How does a small protein grip a surface where greasy and charged side chains lie side by side? This site on bacterial 6,7-dimethyl-8-ribityllumazine synthase has helices bearing a hydrophobic patch, with a polar loop on one side and a mix of acids and bases on the other. An 84-residue minibinder has to cover the patch while making up for the water it strips from the polar groups.

The target sequence is: MYREINRTQVPQDIAKDFKIAVVYASWHPEIIDKLIEGAKSTAIEANVPEENLQYFQVAGSYEIPQMVECLARSQTYAAIVPLGCVVQGRTNHFDLICNMLSTSLDQIGRKHAVAVSFGIVTAKDMDQAISRADGTKGNKGQEAMNAALSLAVSMKSAQ

The starting binder is: MTPQEEAHDFFLAEGFDDLAAELEEAVANHPELFASLDDPAEAEEVMTDREFLIFLLVRRLSRIPDLEERRETAEFYRNFIAKQ

Computed backbone of the complex, before any changes:
Amino acid sequence: MYREINRTQVPQDIAKDFKIAVVYASWHPEIIDKLIEGAKSTAIEANVPEENLQYFQVAGSYEIPQMVECLARSQTYAAIVPLGCVVQGRTNHFDLICNMLSTSLDQIGRKHAVAVSFGIVTAKDMDQAISRADGTKGNKGQEAMNAALSLAVSMKSAQ
Amino acid sequence: MTPQEEAHDFFLAEGFDDLAAELEEAVANHPELFASLDDPAEAEEVMTDREFLIFLLVRRLSRIPDLEERRETAEFYRNFIAKQ
Repeated sequence: MYREINRTQVPQDIAKDFKIAVVYASWHPEIIDKLIEGAKSTAIEANVPEENLQYFQVAGSYEIPQMVECLARSQTYAAIVPLGCVVQGRTNHFDLICNMLSTSLDQIGRKHAVAVSFGIVTAKDMDQAISRADGTKGNKGQEAMNAALSLAVSMKSAQ
Repeated sequence: MTPQEEAHDFFLAEGFDDLAAELEEAVANHPELFASLDDPAEAEEVMTDREFLIFLLVRRLSRIPDLEERRETAEFYRNFIAKQ
């Protein structure tokens, strides 16, 4: 007699087979490195094998949507975790760019039915940006990986 | 031909005359930044919202070979530019 396993109660068994793409920007490398470590440690704690984490570097946060869509189209990954940093400059582009990035990433995830999270730090200055990555106010990379894994598990259960 | 010239031709050919006009003005104001497309940090610092969105669009289009994907991308940015 074969018993059905409740998939919502065993996310770590599901995550062991996940391939995860981490797309990260090159700007602000000290912040990005902390985001990557937060995302990596989170995935490992969820039993994603380290060899299943694939990393893709792009020049800046503005290149993230194109790389994410390329990866989503391949249908290779259970989830894609974009990591970036946008710090408000002298002009007031900040809200515009953050909205454009979040809207684009949401549309890509919905278009290709792939879990895509939002791991882009948006901050008014460098001190605020650092605090979003160094544990002082959490780690955006950890949060983004958590969100991506949770969504990927839910999407797999709904199929 | 340069990426901004290719983008301009694409905008006119595909009925994005408003984007073509935005690009013409932005290139006139920032010729070196549009010639290289390699310095988005400098572009963000010196450009207006509309100029910067068109700069980002041209950068993205230069890396998209598929015509329908280029159209979808241009329409996405057009909507954001129009809201500014």

Nobody has measured binding here, and every structure and effect comes from a structure prediction model. Each trial is made on the working design, the best one so far.

What do M47F, T48L and R63F do together? The binder's Met47 hydrogen-bonds to target His93 through the backbone, Thr48 grazes that histidine, and Arg63 forms a salt bridge with target Glu63 while leaning on Gln66. Predicted binding is reduced. The variant has no reliable pose; larger greasy groups may suit these polar partners poorly, but no single change can be blamed.

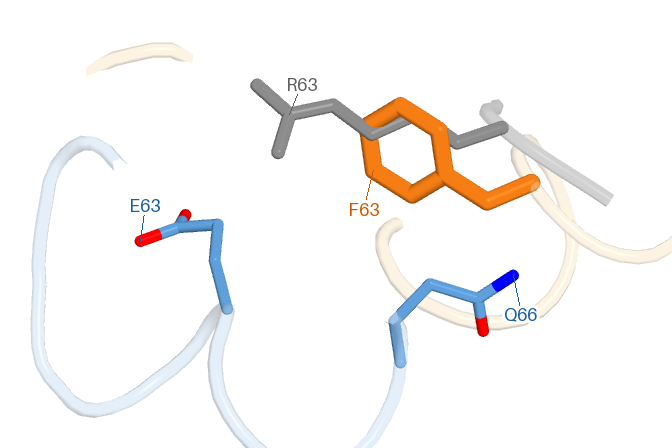
R63F near target Glu63 and Gln66, with the old side chain gray, the new one orange and target residues blue. Dashes in these pictures mark polar contacts in a single prediction; the description keeps to bonds found in a majority of the models.

How about P40T, A41P and R63G? Binder Pro40 rests on target Tyr62, Ala41 brushes Trp27, and Arg63 pairs with Glu63. Predicted binding is essentially unchanged, so the starting design stays. The pose is too uncertain to interpret, though losing Arg63 evidently need not be costly.

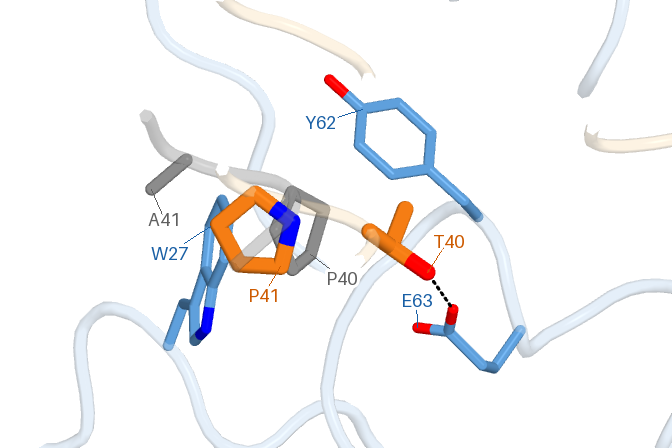
P40T and A41P beside target Trp27, Tyr62 and Glu63.

What does A41Y bring? The binder's small Ala41 only just reaches target Trp27. The swap leaves predicted binding about level and is not kept. The tyrosine does pack against target Trp27 and Tyr62, so added contact alone is no guarantee of progress.

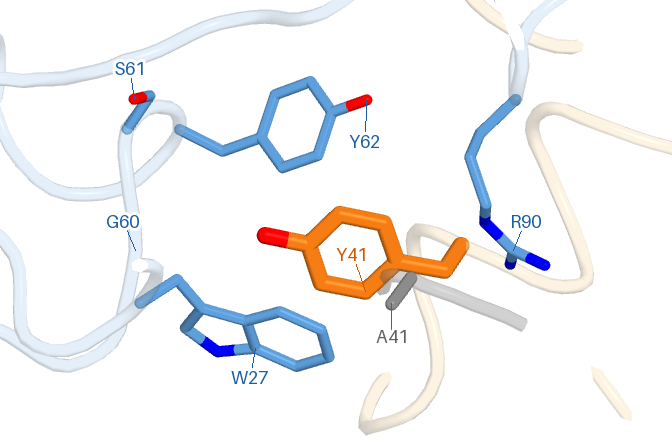
A41Y with target Trp27, Tyr62 and Arg90.

What happens with F76I? Binder Phe76 lies across target Met100, Thr103, Ser104 and Gln107. This change is predicted to impair binding. No dependable pose emerges, but a shorter, branched side chain probably cannot cover that stretch of helix as the flat ring does.

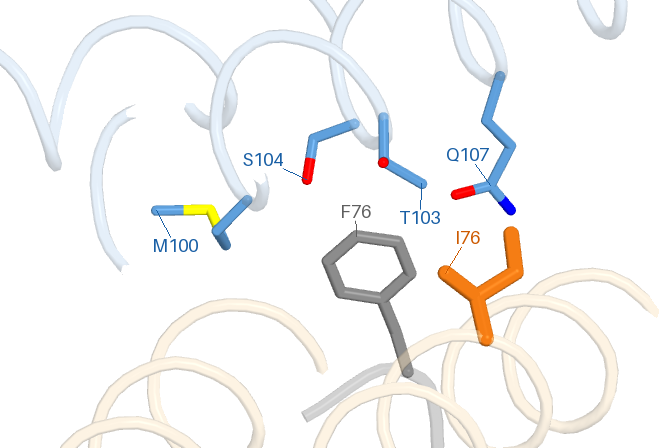
F76I facing target Met100, Thr103, Ser104 and Gln107.

Where do E44D, I64A and E69Q lead? Binder Glu44 hydrogen-bonds to target Tyr62 and His93 and touches Ile97, while Ile64 skims Gln66. The binder's Glu69 bridges to target Arg73 but also sits close to the target's own Glu69. Predicted binding is improved, and all three changes enter the working design.

Asp44 keeps those hydrogen bonds and adds others to target Thr91 and the Asn92 backbone. Ala64 remains marginal, and Gln69 hydrogen-bonds to the acid its predecessor faced. A closer fit to the loop and less repulsion are both plausible reasons, which this trial cannot separate.

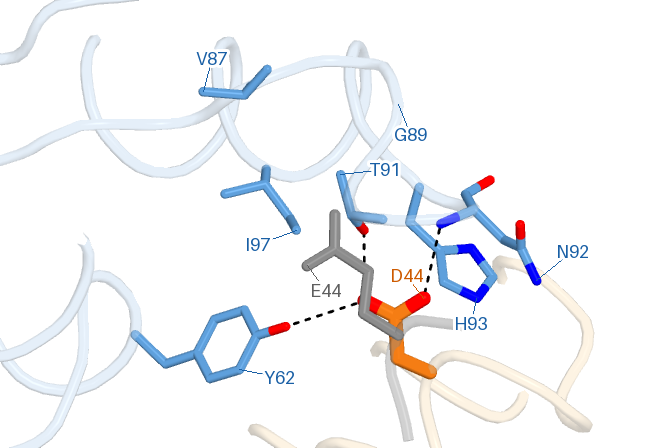
E44D among target Tyr62, Thr91, Asn92 and His93.

How does D44T fare? Binder Asp44 ties together target Tyr62, Thr91, Asn92 and His93. With threonine, predicted binding is reduced. Only the backbone hydrogen bond to His93 survives, suggesting that in this design the carboxylate helps hold the loop.

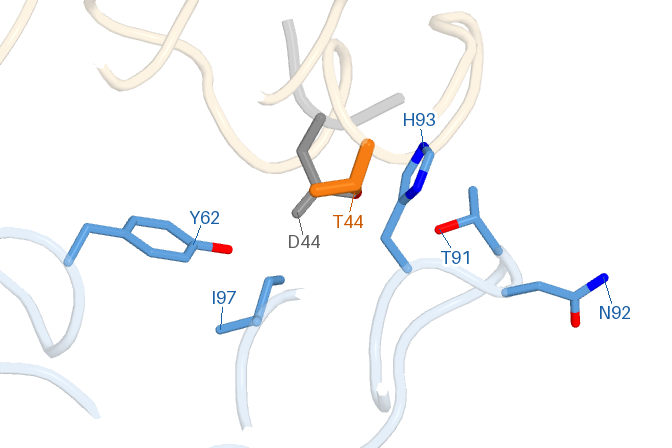
D44T beside target Tyr62, Thr91, Asn92 and His93.

What about P40I? The binder's Pro40 packs against target Tyr62. Predicted binding barely moves, and proline stays. Isoleucine touches the same ring, so either nonpolar side chain seems to serve.

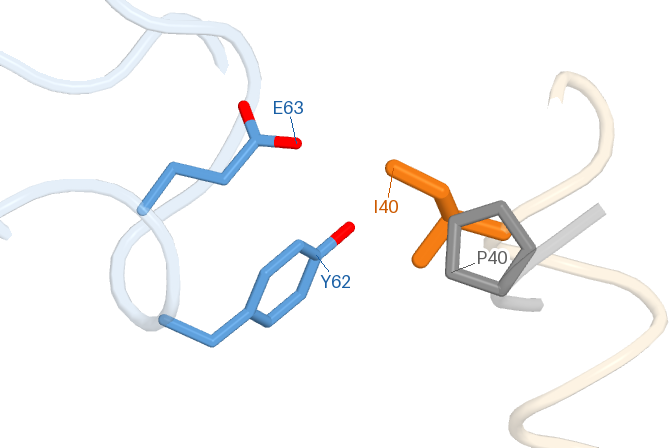
P40I next to target Tyr62 and Glu63.

What comes of L53Y, L56K and Q84R? Binder Leu53 sits on target Leu96, Leu56 sits on Tyr62, and Gln84 lightly touches Leu96. Predicted binding is sharply reduced, and the variant finds no trustworthy pose. Burying a lysine or crowding in a tyrosine could disrupt the hydrophobic patch, although neither is tested alone.

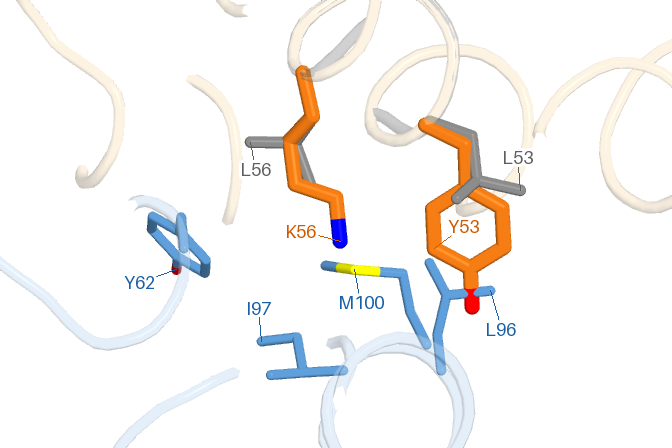
L56K and L53Y overlaid on the earlier design's pose, with target Tyr62, Leu96, Ile97 and Met100.

How do D49R, Q69N and F76Y play out? Binder Asp49 hydrogen-bonds to target His93 and touches Leu96, Gln69 bonds to target Glu69, and Phe76 covers Met100, Thr103 and Ser104. Together they are predicted to impair binding. With the pose uncertain, the reversed charge, shortened amide and added hydroxyl all remain suspects.

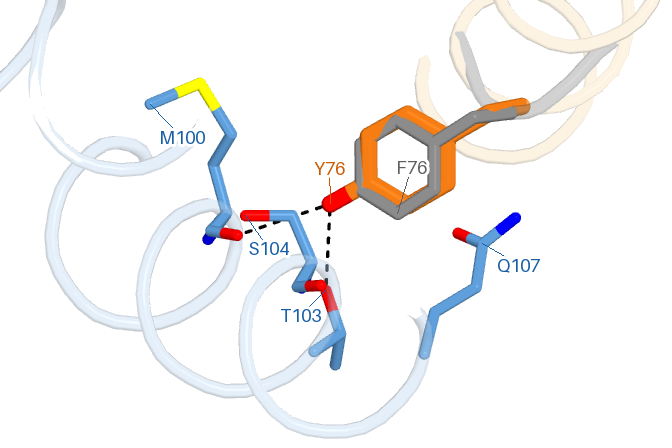
F76Y opposite target Met100, Thr103, Ser104 and Gln107.

What is the effect of R60A? Binder Arg60 makes a salt bridge with target Glu69 and a backbone hydrogen bond with Gln66. Alanine is predicted to improve binding and is carried forward. The backbone bond persists and the salt bridge goes, so the contacts do not explain the gain. Perhaps the long arginine costs more to confine and dehydrate than it repays.

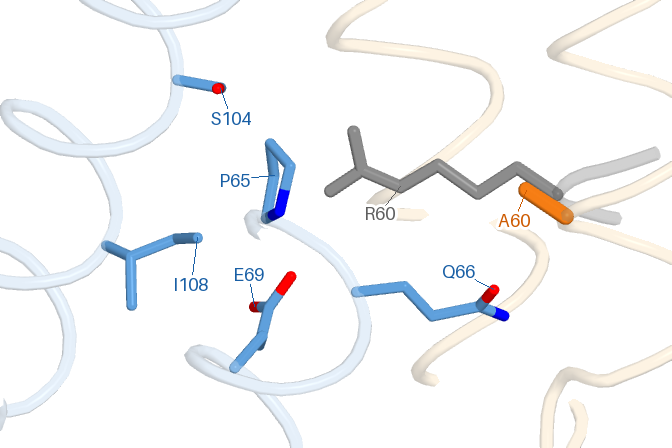
R60A near target Gln66, Glu69 and Ser104.

What follows from D44W, R63E and F80Y? Binder Asp44 holds the target loop from Thr91 to His93, Arg63 pairs with target Glu63, and Phe80 packs against Leu96, Asn99, Met100 and Thr103. Predicted binding is greatly reduced. No pose is convincing, but bulk against the loop, an acid facing an acid and a hydroxyl on the greasy patch could each contribute.

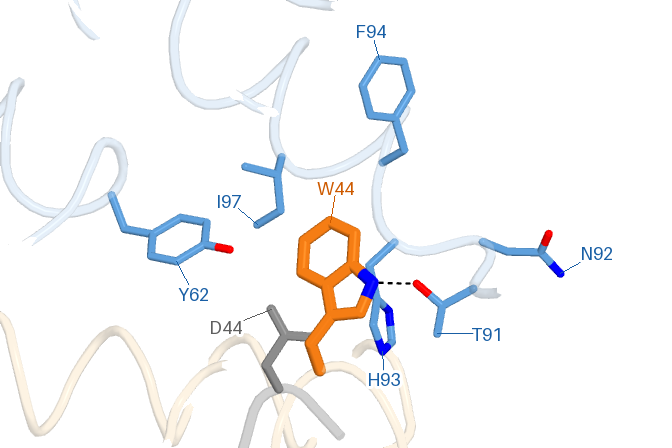
D44W with target Tyr62, Thr91, Asn92 and His93.

What does E72N do? Binder Glu72 forms a salt bridge with target Lys111 and lies near the like-charged target Glu69. Predicted binding is improved by a large margin, and the working design takes the change.

Asn72 hydrogen-bonds to both target residues. An amide can donate to an acid and accept from a lysine, so it probably relieves the repulsion while keeping a useful partner. Nearby, binder Glu68 now packs on target Arg73, and Gln69 bonds to the backbone of target Gln66.

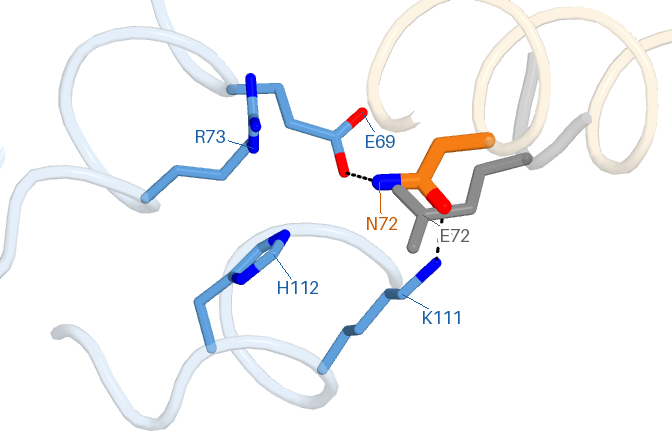
E72N with target Glu69, Arg73 and Lys111.

How does D44T behave in this setting? Binder Asp44 still links target Tyr62 with Thr91, Asn92 and His93. This time predicted binding is about unchanged, and aspartate is retained. Threonine again keeps just the backbone bond to His93, while binder Ala60 and Gln69 gain contacts with target Gln66. The strengthened interface may depend less on the loop.

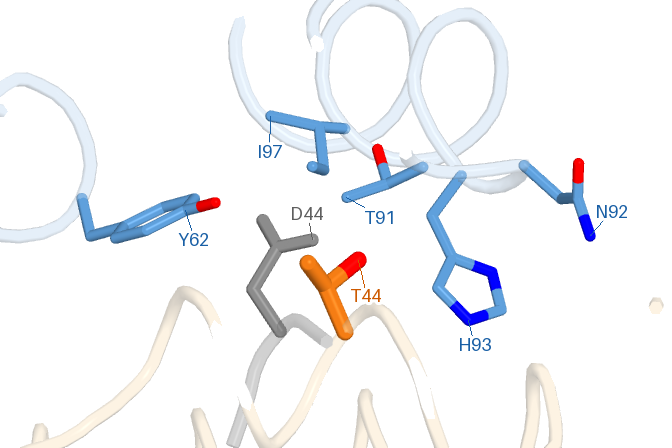
D44T against target Tyr62, Thr91, Asn92 and His93.

And if D44T comes with S36N and P65K? Binder Ser36 has no lasting target contact, Asp44 engages Tyr62 and the loop, and Pro65 rests on target Cys70. Predicted binding holds roughly steady, so none is adopted. Asn36 stays clear, Thr44 bonds to Thr91 and His93, and Lys65 still touches Cys70. Binder Glu45 gains a salt bridge with target Arg90 while Gln69 loses its bond to Arg73, so gains and losses may cancel.

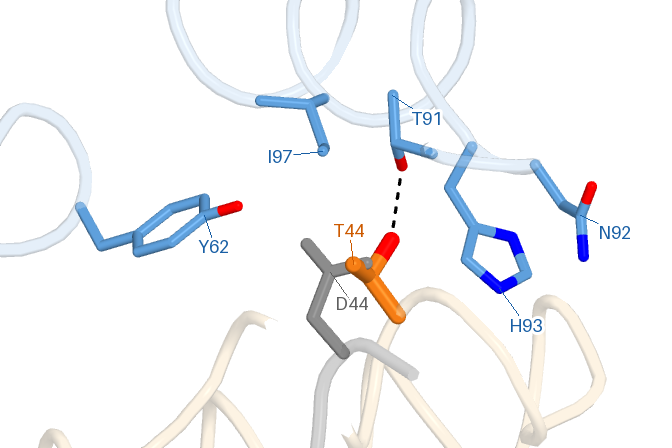
D44T alongside target Tyr62, Thr91 and His93.

What do D49E, R63K and N72D produce? Binder Asp49 hydrogen-bonds to target His93, Arg63 now hardly reaches Gln66, and Asn72 links target Glu69 and Lys111. The combination is predicted to impair binding.

Glu49 packs on His93 and Leu96 without the hydrogen bond, Lys63 makes a backbone bond with Gln66, and binder Asp44 lets go of Tyr62. Asp72 bridges to Lys111 but again puts negative charge beside target Glu69. That echoes Glu72, though the other changes may share the cost.

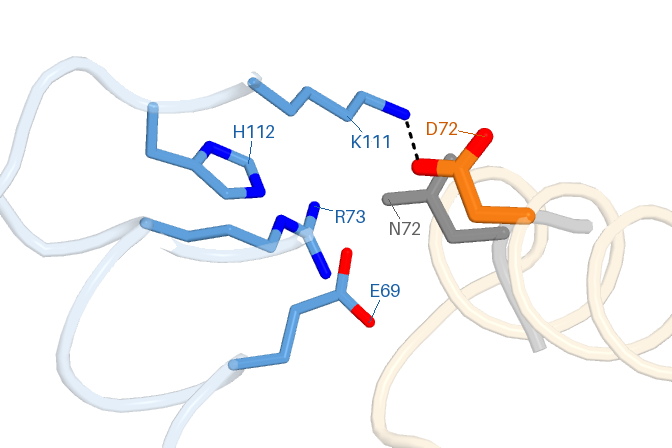
N72D with target Glu69, Arg73 and Lys111.

The best design overall carries E44D, R60A, I64A, E69Q and E72N. Its modelled interface is confident, and its predicted binding is greatly improved over the start.

Its sequence is: MTPQEEAHDFFLAEGFDDLAAELEEAVANHPELFASLDDPAEADEVMTDREFLIFLLVRALSRAPDLEQRRNTAEFYRNFIAKQ

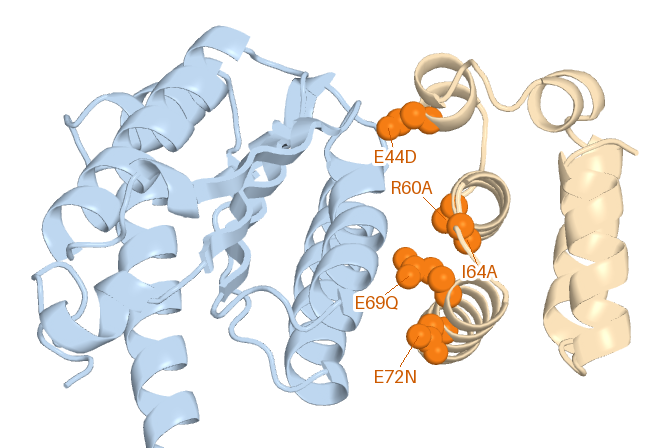
The final complex, with the target pale blue, the binder pale orange and side chains that differ from the start as orange spheres.

For this target, the predictions favor a hydrophobic center with well-matched polar edges. Binder Phe52, Leu53 and Leu56 cover target Tyr62, Leu96 and Ile97, while Phe76 and Phe80 lie over Met100 and Thr103. Of these, only position 76 is tested alone, and there phenylalanine beats isoleucine. At the target's His93 loop, short acids at binder positions 44 and 49 supply hydrogen bonds, although threonine is tolerated at 44 in the improved design.

Around target Glu69, the predictions favor neutral binder residues: asparagine at 72 most clearly, alanine at 60 and, less certainly, glutamine at 69. Binder Arg59 pairs with target Glu63, and binder Asp66 and Glu68 with Arg73. Avoid placing acids beside target Glu69, even to gain a salt bridge, and be wary of charge or extra bulk in the hydrophobic center.